# Interface replacements in a minibinder against a Roseburia HPt domain-containing protein

Target, an HPt domain-containing protein from Roseburia: MNKEKLKAYGVDYENAVKRFAGNEALYERFLKKLTEDNHLAIGEQAMKEERYEDVLEAVHALKGVAGTLGMTELFQAASVVVASIRKNEISHLQEQMAKVHTEFEKACEAVS

Starting minibinder, 68 residues: SPEVERRARRYQREQRRLVRAMEALYARVDALEAAGREEDAARIRRLLRRIEPLNRRYVQAYNELMGL

Here is the predicted structure of the unmutated complex.
């Protein structure tokens, strides 16, 4: 896995690896699993069905994944969605979820 | 506050303990695969899939407690 590529994509490698006891191999195993993560797909389907509590649950889990892995832009985009739904402010949710989708795709590219 | 700090330290200790367990389990998986013991490795990988979400939950709980 290319550490310079990860950093160029904005992954906070140096801080995130500390949450894995400085074990780069373990951290990179978790990074590789991102491409198999289904939380965003679940949240997008829930949004189509206007099931906003399920959107919140899925994106909150994705926020946790991004935070653990040091995926700062994905973490921030997911945080906006979580905060919006918790305030019952859904008028911009489609745009906010589109941003999460973009950041998730970038994060998947970074780890590939 | 001292209470928030104590709770945050507890989450970090539990998260660190979980990371050490995952390190040991992955080392065991690698050894088993090298020895051709795929079924034994698969059992450990199933355990890892169950405990890995707990690591994420501890990190997230810490971050939310600290306002991160």
């Amino acid at each position: 896995m290319n550490k310079e590529k990860l950093k160029a994509y904005g992954v906070d490698y140096e801080n995130a690896v500390k949450r894995f006891a400085g074990n780069e191999a373990l951290y990179e195993r978790f990074l590789k699993k991102l491409t198999e993560d289904n939380h965003l797909a679940i949240g997008e389907q829930a949004m189509k069905e206007e099931r906003y509590e399920d959107v919140l649950e899925a994106v909150h889990a994705l926020k946790g994944v991004a935070g653990t892995l040091g995926m700062t832009e994905l973490f921030q985009a997911a945080s906006v969605v979580v905060a919006s739904i918790r305030k019952n402010e859904i008028s911009h949710l489609q745009e906010q979820m589109a941003k999460v989708h973009t950041e998730f795709e970038k994060a998947c590219e970074a780890v590939s | 506050s001292p209470e928030v700090e104590r709770r945050a330290r507890r989450y970090q200790r539990e998260q660190r303990r979980l990371v050490r367990a995952m390190e040991a389990l992955y080392a065991r998986v690698d050894a088993l695969e090298a020895a051709g013991r795929e079924e034994d490795a698969a059992r450990i990988r199933r355990l890892l899939r169950r405990i890995e979400p707990l690591n994420r939950r501890y990190v997230q709980a810490y971050n939310e407690l600290m306002g991160l």

Two binder helices meet a largely helical site on the target. Helix 1 lies along target F20, N23, L26, R29 and F30, with binder D30 forming a salt bridge to target R29. Helix 2 also reaches target F30 and extends across target R19, H60, G64, V65 and T68.

All structures here are computed, and every statement about binding is a prediction from a modeled interface, not a measurement. Each variant is made from and compared with the parent, the best design so far.

## The contact faces of both helices

The first variant is E23M/N63S. Binder E23 hydrogen-bonds to target N23, while binder N63 has no steady contact. The variant scores far below the parent, and its position on the target is uncertain. Loss of the hydrogen bond may contribute, but the two replacements cannot be separated.

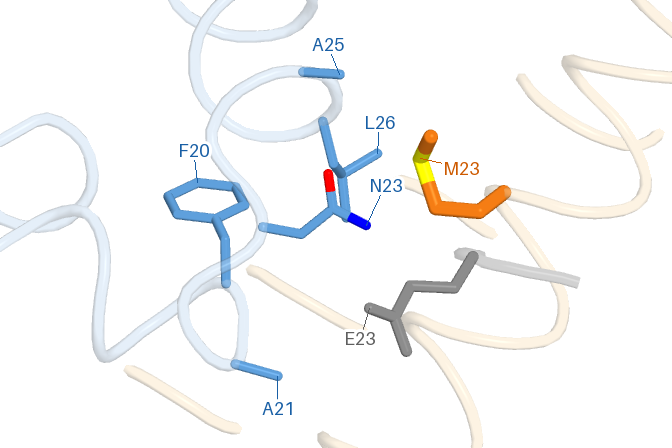
E23M near target F20, N23 and L26, with the old side chain in gray, the new one in orange and target residues in blue. Each close-up shows one of several predicted models, with close polar atoms joined by dashes; the text counts only contacts that most of the models share.

E52K/Q60A alters helix 2, where E52 rests against target F30, and Q60 touches target G64 and hydrogen-bonds to both the backbone and side chain of target H60. The predicted effect is strongly negative, with no reliable bound arrangement. Alanine cannot make those bonds, and lysine reverses a charge, so either could be responsible.

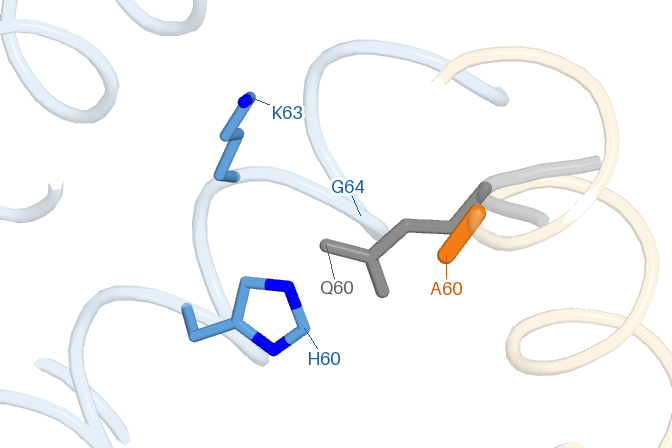
Q60A laid onto the parent's pose, beside target H60, K63 and G64.

Q60I/L68W replaces the same glutamine along with the terminal L68, which only grazes target F75. The calculation strongly disfavors the pair and leaves its placement unresolved. Possible causes include the lost hydrogen bonds, the poor fit of β-branched isoleucine in a helix, and the bulk of tryptophan.

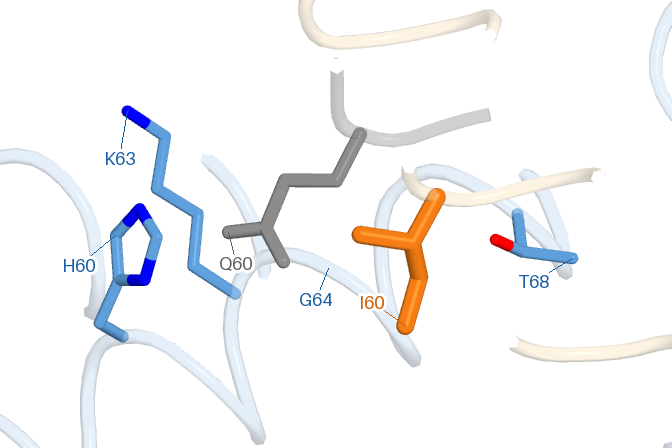
Q60I with target H60, K63, G64 and T68.

In Y26Q/V59P, the original tyrosine lies against target L26 and R29, and the valine against target R19 and T68. This variant is predicted to weaken binding greatly and yields no dependable complex. Proline probably disrupts helix 2, while glutamine takes an aromatic surface from helix 1.

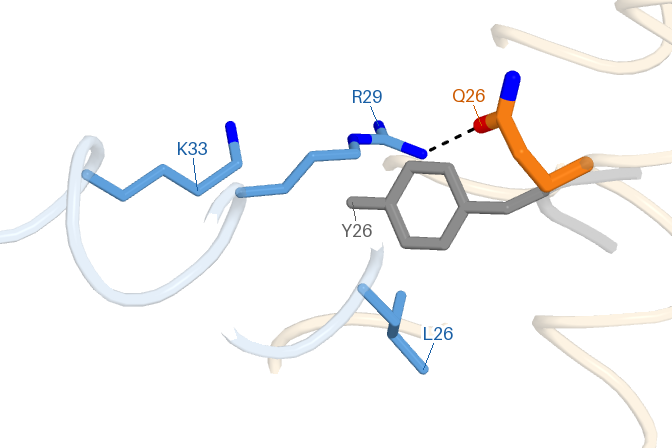
Y26Q with target L26, R29 and K33.

E52K/R56A changes the glutamate beside target F30 and the arginine that covers target G64 and V65. It scores far below the parent, without a trustworthy pose. Alanine likely leaves that patch uncovered, and lysine may be repelled by nearby target K33.

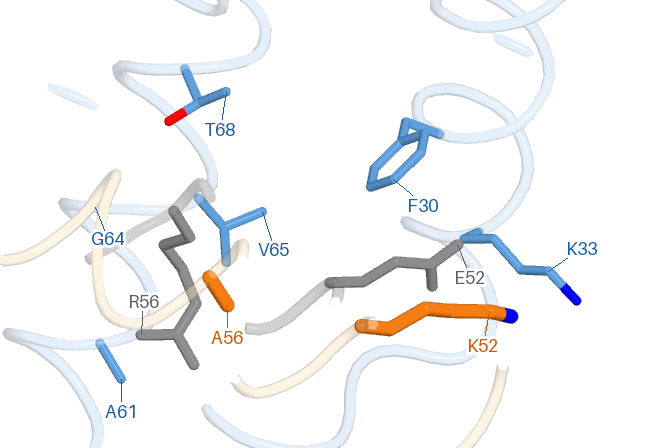
R56A and E52K with target F30, K33, G64 and V65.

V19L/R56M replaces that arginine together with V19, which contacts target F20. The predicted effect is negative, though less severe than in the preceding variants. The new contacts are uncertain, but adding hydrophobic surface at these two positions appears insufficient to improve the fit.

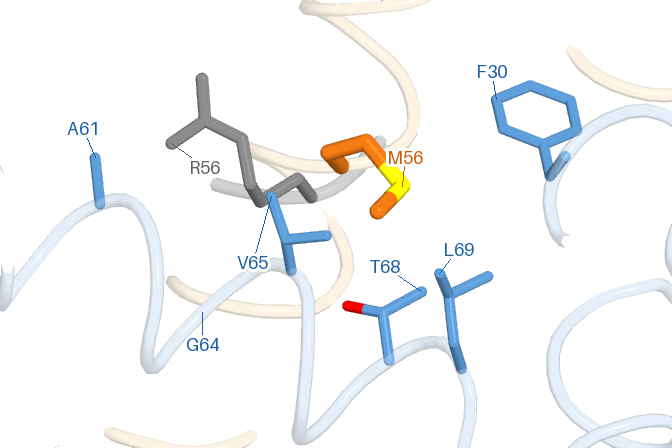
R56M among target F30, G64, V65 and T68.

V19K/E64N removes the valine next to target F20 and the glutamate that hydrogen-bonds to target H60. It is predicted to diminish binding sharply, and no clear binding mode emerges. Lysine may suit the nonpolar contact poorly, and asparagine may be too short to reach the histidine.

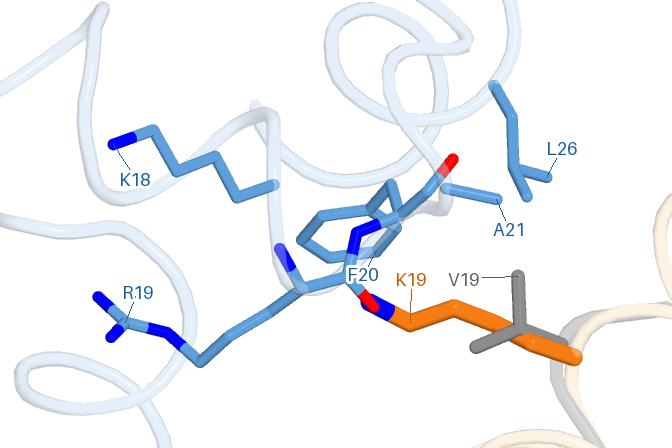
V19K laid onto the parent's pose, near target R19, F20 and L26.

E23D/Y26F makes conservative replacements at E23, the partner of target N23, and Y26, which meets target L26 and R29. The variant is strongly disfavored by the calculation and cannot be placed with confidence. The shorter reach of aspartate or the missing tyrosine hydroxyl could matter.

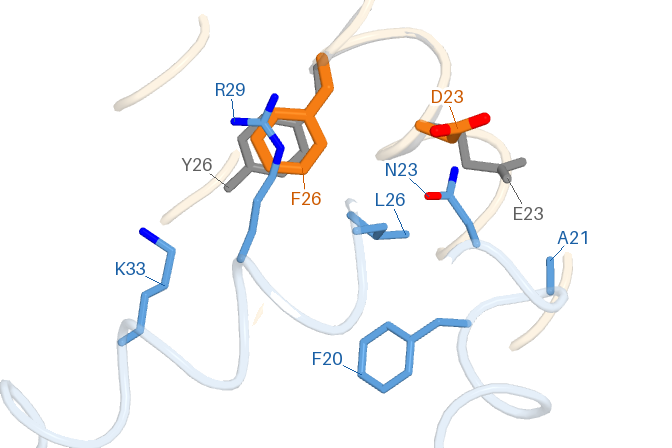
Y26F and E23D laid onto the parent's pose, with target N23, L26, R29 and K33.

Y26E/E52R exchanges the ring beside target L26 and R29 for an acid, and the acid beside target F30 for a base. It scores far below the parent, with its geometry unsettled. Lost aromatic packing and added positive charge near target K33 are both plausible causes.

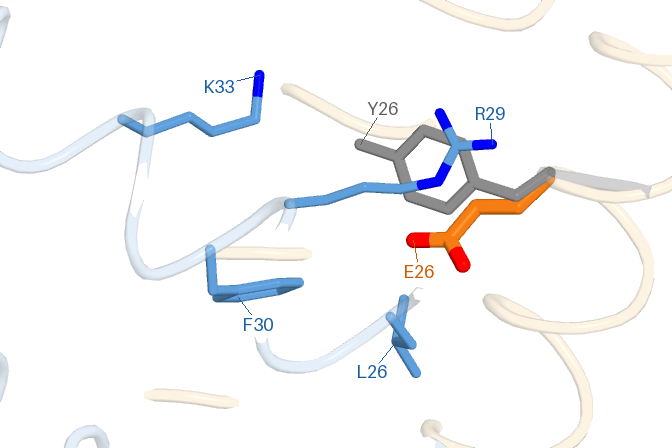
Y26E laid onto the parent's pose, with target L26, R29, F30 and K33.

## Around target F20 and F30

V19Y/E52N changes the binder residues touching target F20 and F30, respectively. The predicted effect is strongly negative, and the model offers no reliable contacts. Tyrosine may be too large for the space valine occupies, while asparagine gives up both length and charge.

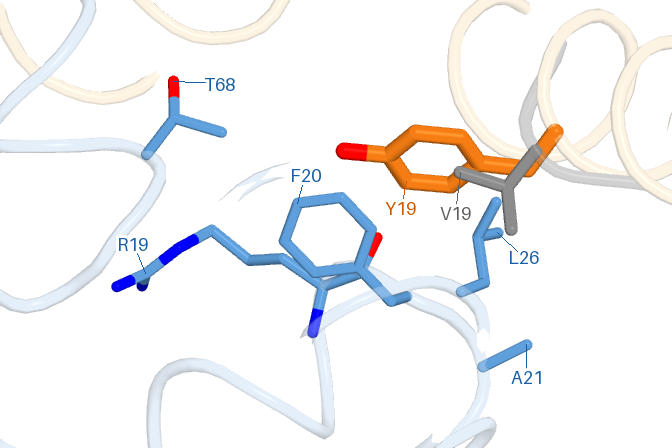
V19Y with target R19, F20, L26 and T68.

E23M/N55F replaces the glutamate bonded to target N23 and an asparagine that only brushes target F20, F30 and T68. This variant is predicted to strengthen binding greatly and becomes the parent. Binder F55 nestles against target R19, F20, F30 and T68, while M23 touches target N23 without a hydrogen bond. Binder M22 gains contact with target L26, R56 trades target G64 for T68, and Q15 loses its hydrogen bond to the backbone of target R19. The phenyl ring probably fills an underused hydrophobic hollow. The poor result of E23M/N63S is consistent with this reading, although N55F is not tested alone.

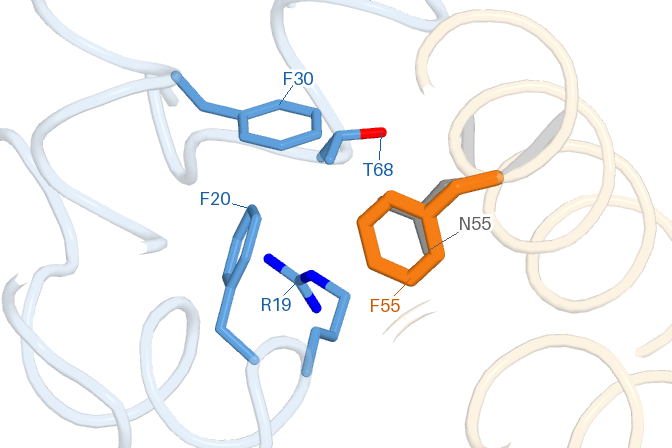
N55F with target R19, F20, F30 and T68.

## The flanks near target R29 and H60

On the parent carrying M23 and F55, the next variant is Y26H/Q60A. Here Y26 contacts target L26 and R29 and hydrogen-bonds to target K33, while Q60 bonds to target H60. The calculation strongly disfavors the variant. Binder H26 touches and hydrogen-bonds to target R29 but loses target L26 and K33, and A60 scarcely reaches target G64. Smaller side chains probably leave both flanks less well covered.

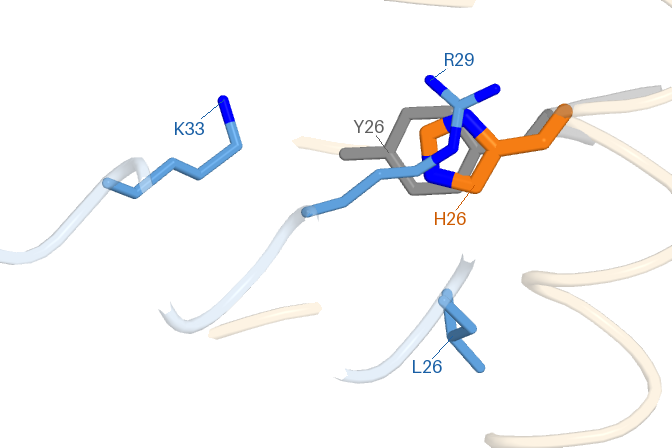
Y26H with target L26, R29 and K33.

M23A/Q60L replaces the methionine against target N23 and the glutamine at target H60 and G64. Predicted binding is essentially unchanged, and the parent is retained. Binder A23 makes little contact, whereas L60 lies against target H60, K63 and G64. Binder V19 also gains target L26, and F55 loses target R19. Leucine packing may compensate for the missing hydrogen bonds, although opposing effects of the two replacements could also cancel.

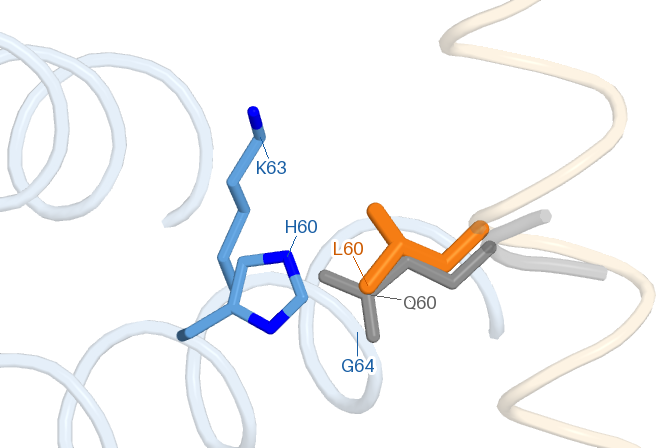
Q60L with target H60, K63 and G64.

E52T/E64Q neutralizes two binder acids. E52 touches target F30 and forms a salt bridge with target K33 in this parent, and E64 hydrogen-bonds to target H60. The variant is predicted to diminish binding greatly, and its pose is unreliable. Loss of the salt bridge is a plausible cause, since every variant that replaces E52 fares poorly, though always with a second replacement.

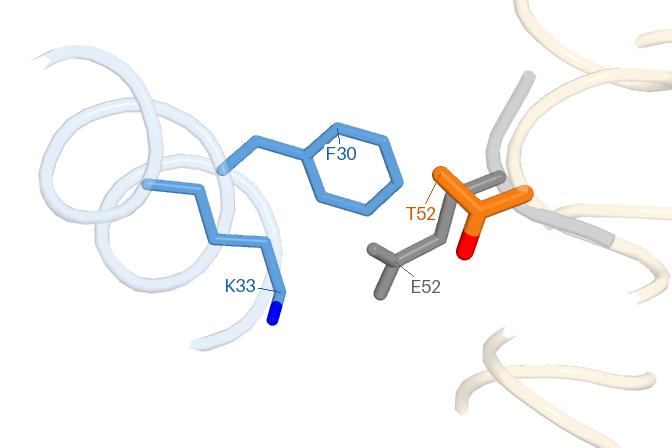
E52T with target F30 and K33.

M23T/Y26W changes the methionine at target N23 and the tyrosine at target L26, R29 and K33. It is predicted to boost binding, and both replacements are carried forward. Binder T23 hydrogen-bonds to target N23, while W26 rests against target R29 without the tyrosine's other contacts. The gain may come from restoring a polar partner for the asparagine, from the broad indole ring meeting the arginine, or from both.

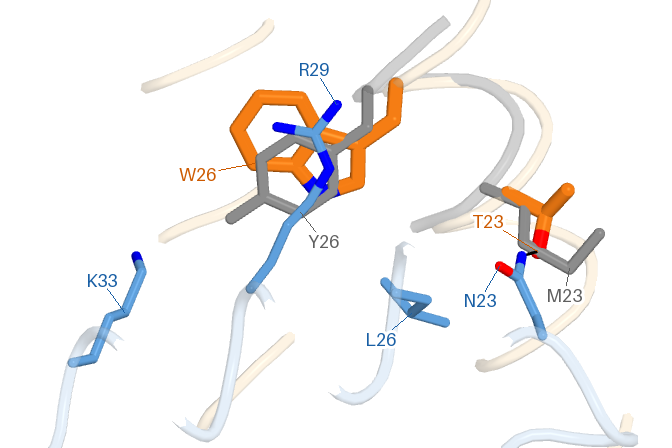
Y26W and M23T with target N23, L26, R29 and K33.

## The target N23 loop and the binder's periphery

T23M/Y58F replaces the threonine bonded to target N23 and a tyrosine with no consistent target contact. It scores far below the parent. Binder M23 touches target N23 without a hydrogen bond, F58 makes no steady contact, and F55 loses target T68. The missing polar interaction is a likely contributor.

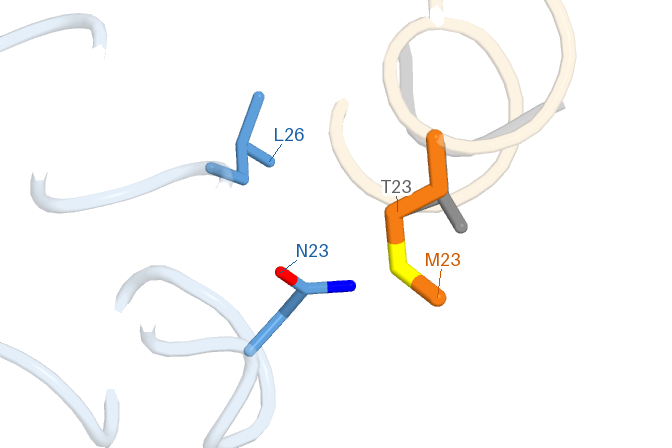
T23M with target N23 and L26.

A21Q/Y58F involves two binder residues that do not steadily touch the target. The predicted effect is neutral, so the parent stays. Neither new side chain joins the interface, although binder F55 loses contact with target R19. Y58F appears tolerable here, which points toward T23M as the main liability in the preceding variant.

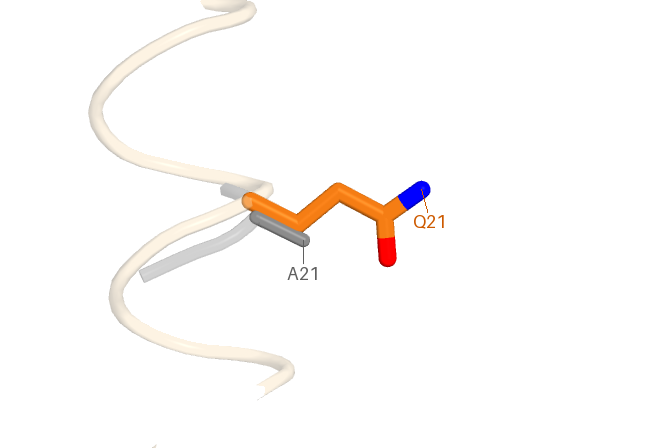
A21Q, with no target residue close enough to be drawn.

E3D/T23M pairs a replacement at E3, which has no regular target contact, with removal of the threonine at target N23. The variant is predicted to weaken binding. Binder D3 stays off the interface, and M23 again offers contact without a hydrogen bond. Both T23M variants thus suggest a preference for threonine in this parent, though the contacts do not clearly explain why the penalty is larger alongside Y58F.

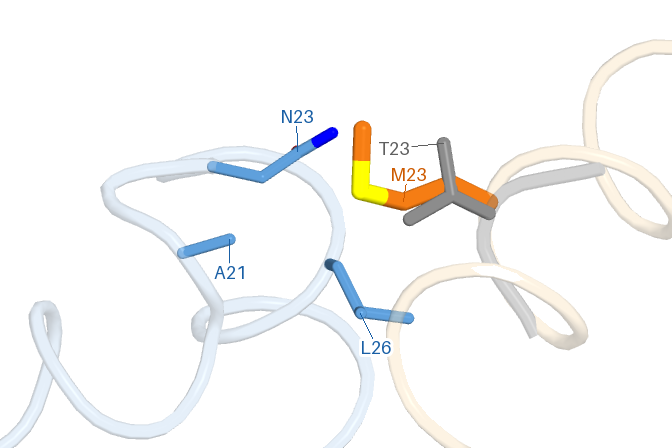
T23M with target A21, N23 and L26.

## The polar contacts to target H60

Q60R/E64Q replaces both binder residues that hydrogen-bond to target H60. The predicted effect is strongly negative. Binder R60 contacts only target G64, and Q64 touches target H60 without bonding to it. Binder F55 loses target R19 and T68, and R56 loses target V65, while V19 gains target L26. Losing the hydrogen bonds, perhaps with repulsion between the new arginine and target K63, may loosen helix 2 along its length.

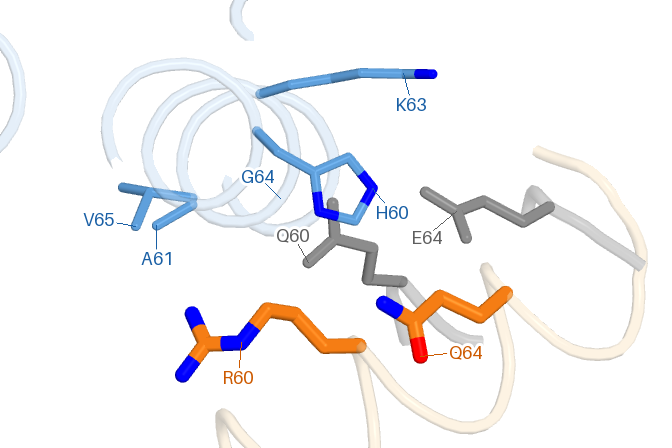
Q60R and E64Q with target H60, K63, G64 and V65.

## The whole interface

The best design is E23T/Y26W/N55F relative to the starting minibinder and scores far above it: SPEVERRARRYQREQRRLVRAMTALWARVDALEAAGREEDAARIRRLLRRIEPLFRRYVQAYNELMGL

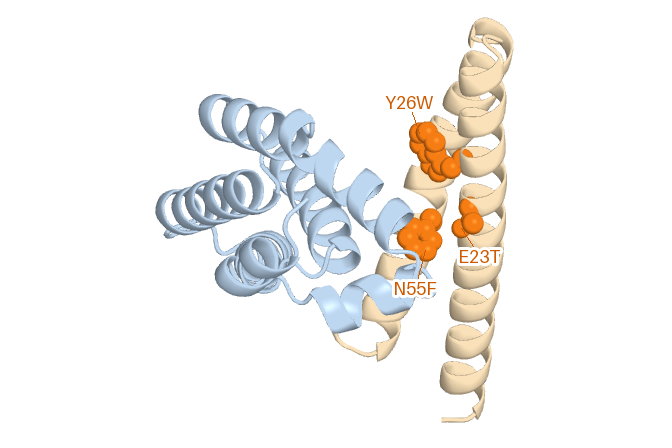
The final complex, with the target in pale blue, the binder in pale orange and side chains that differ from the start as orange spheres.

The predictions favor a hydrophobic center flanked by matched polar contacts, though the paired replacements make each individual preference an inference. At the center, an aromatic side chain at binder position 55 meets target R19, F20, F30 and T68, supported by binder V19, M22, R56 and V59. On helix 1, the favored combination is a small hydrogen-bonding residue at position 23 for target N23 and a large aromatic ring at position 26 for target R29. Acids at binder positions 30 and 52 pair with target R29 and K33. Binder Q60 and E64 supply hydrogen bonds to target H60, with leucine a possible alternative at position 60.

The calculation disfavors variants that remove or reverse the charge at binder position 52, shrink or remove the ring at 26, enlarge V19, replace R56 or E64, or put proline in helix 2. Variants with alanine, isoleucine or arginine at binder position 60 also score poorly, and those with replacements away from the interface show no predicted gain.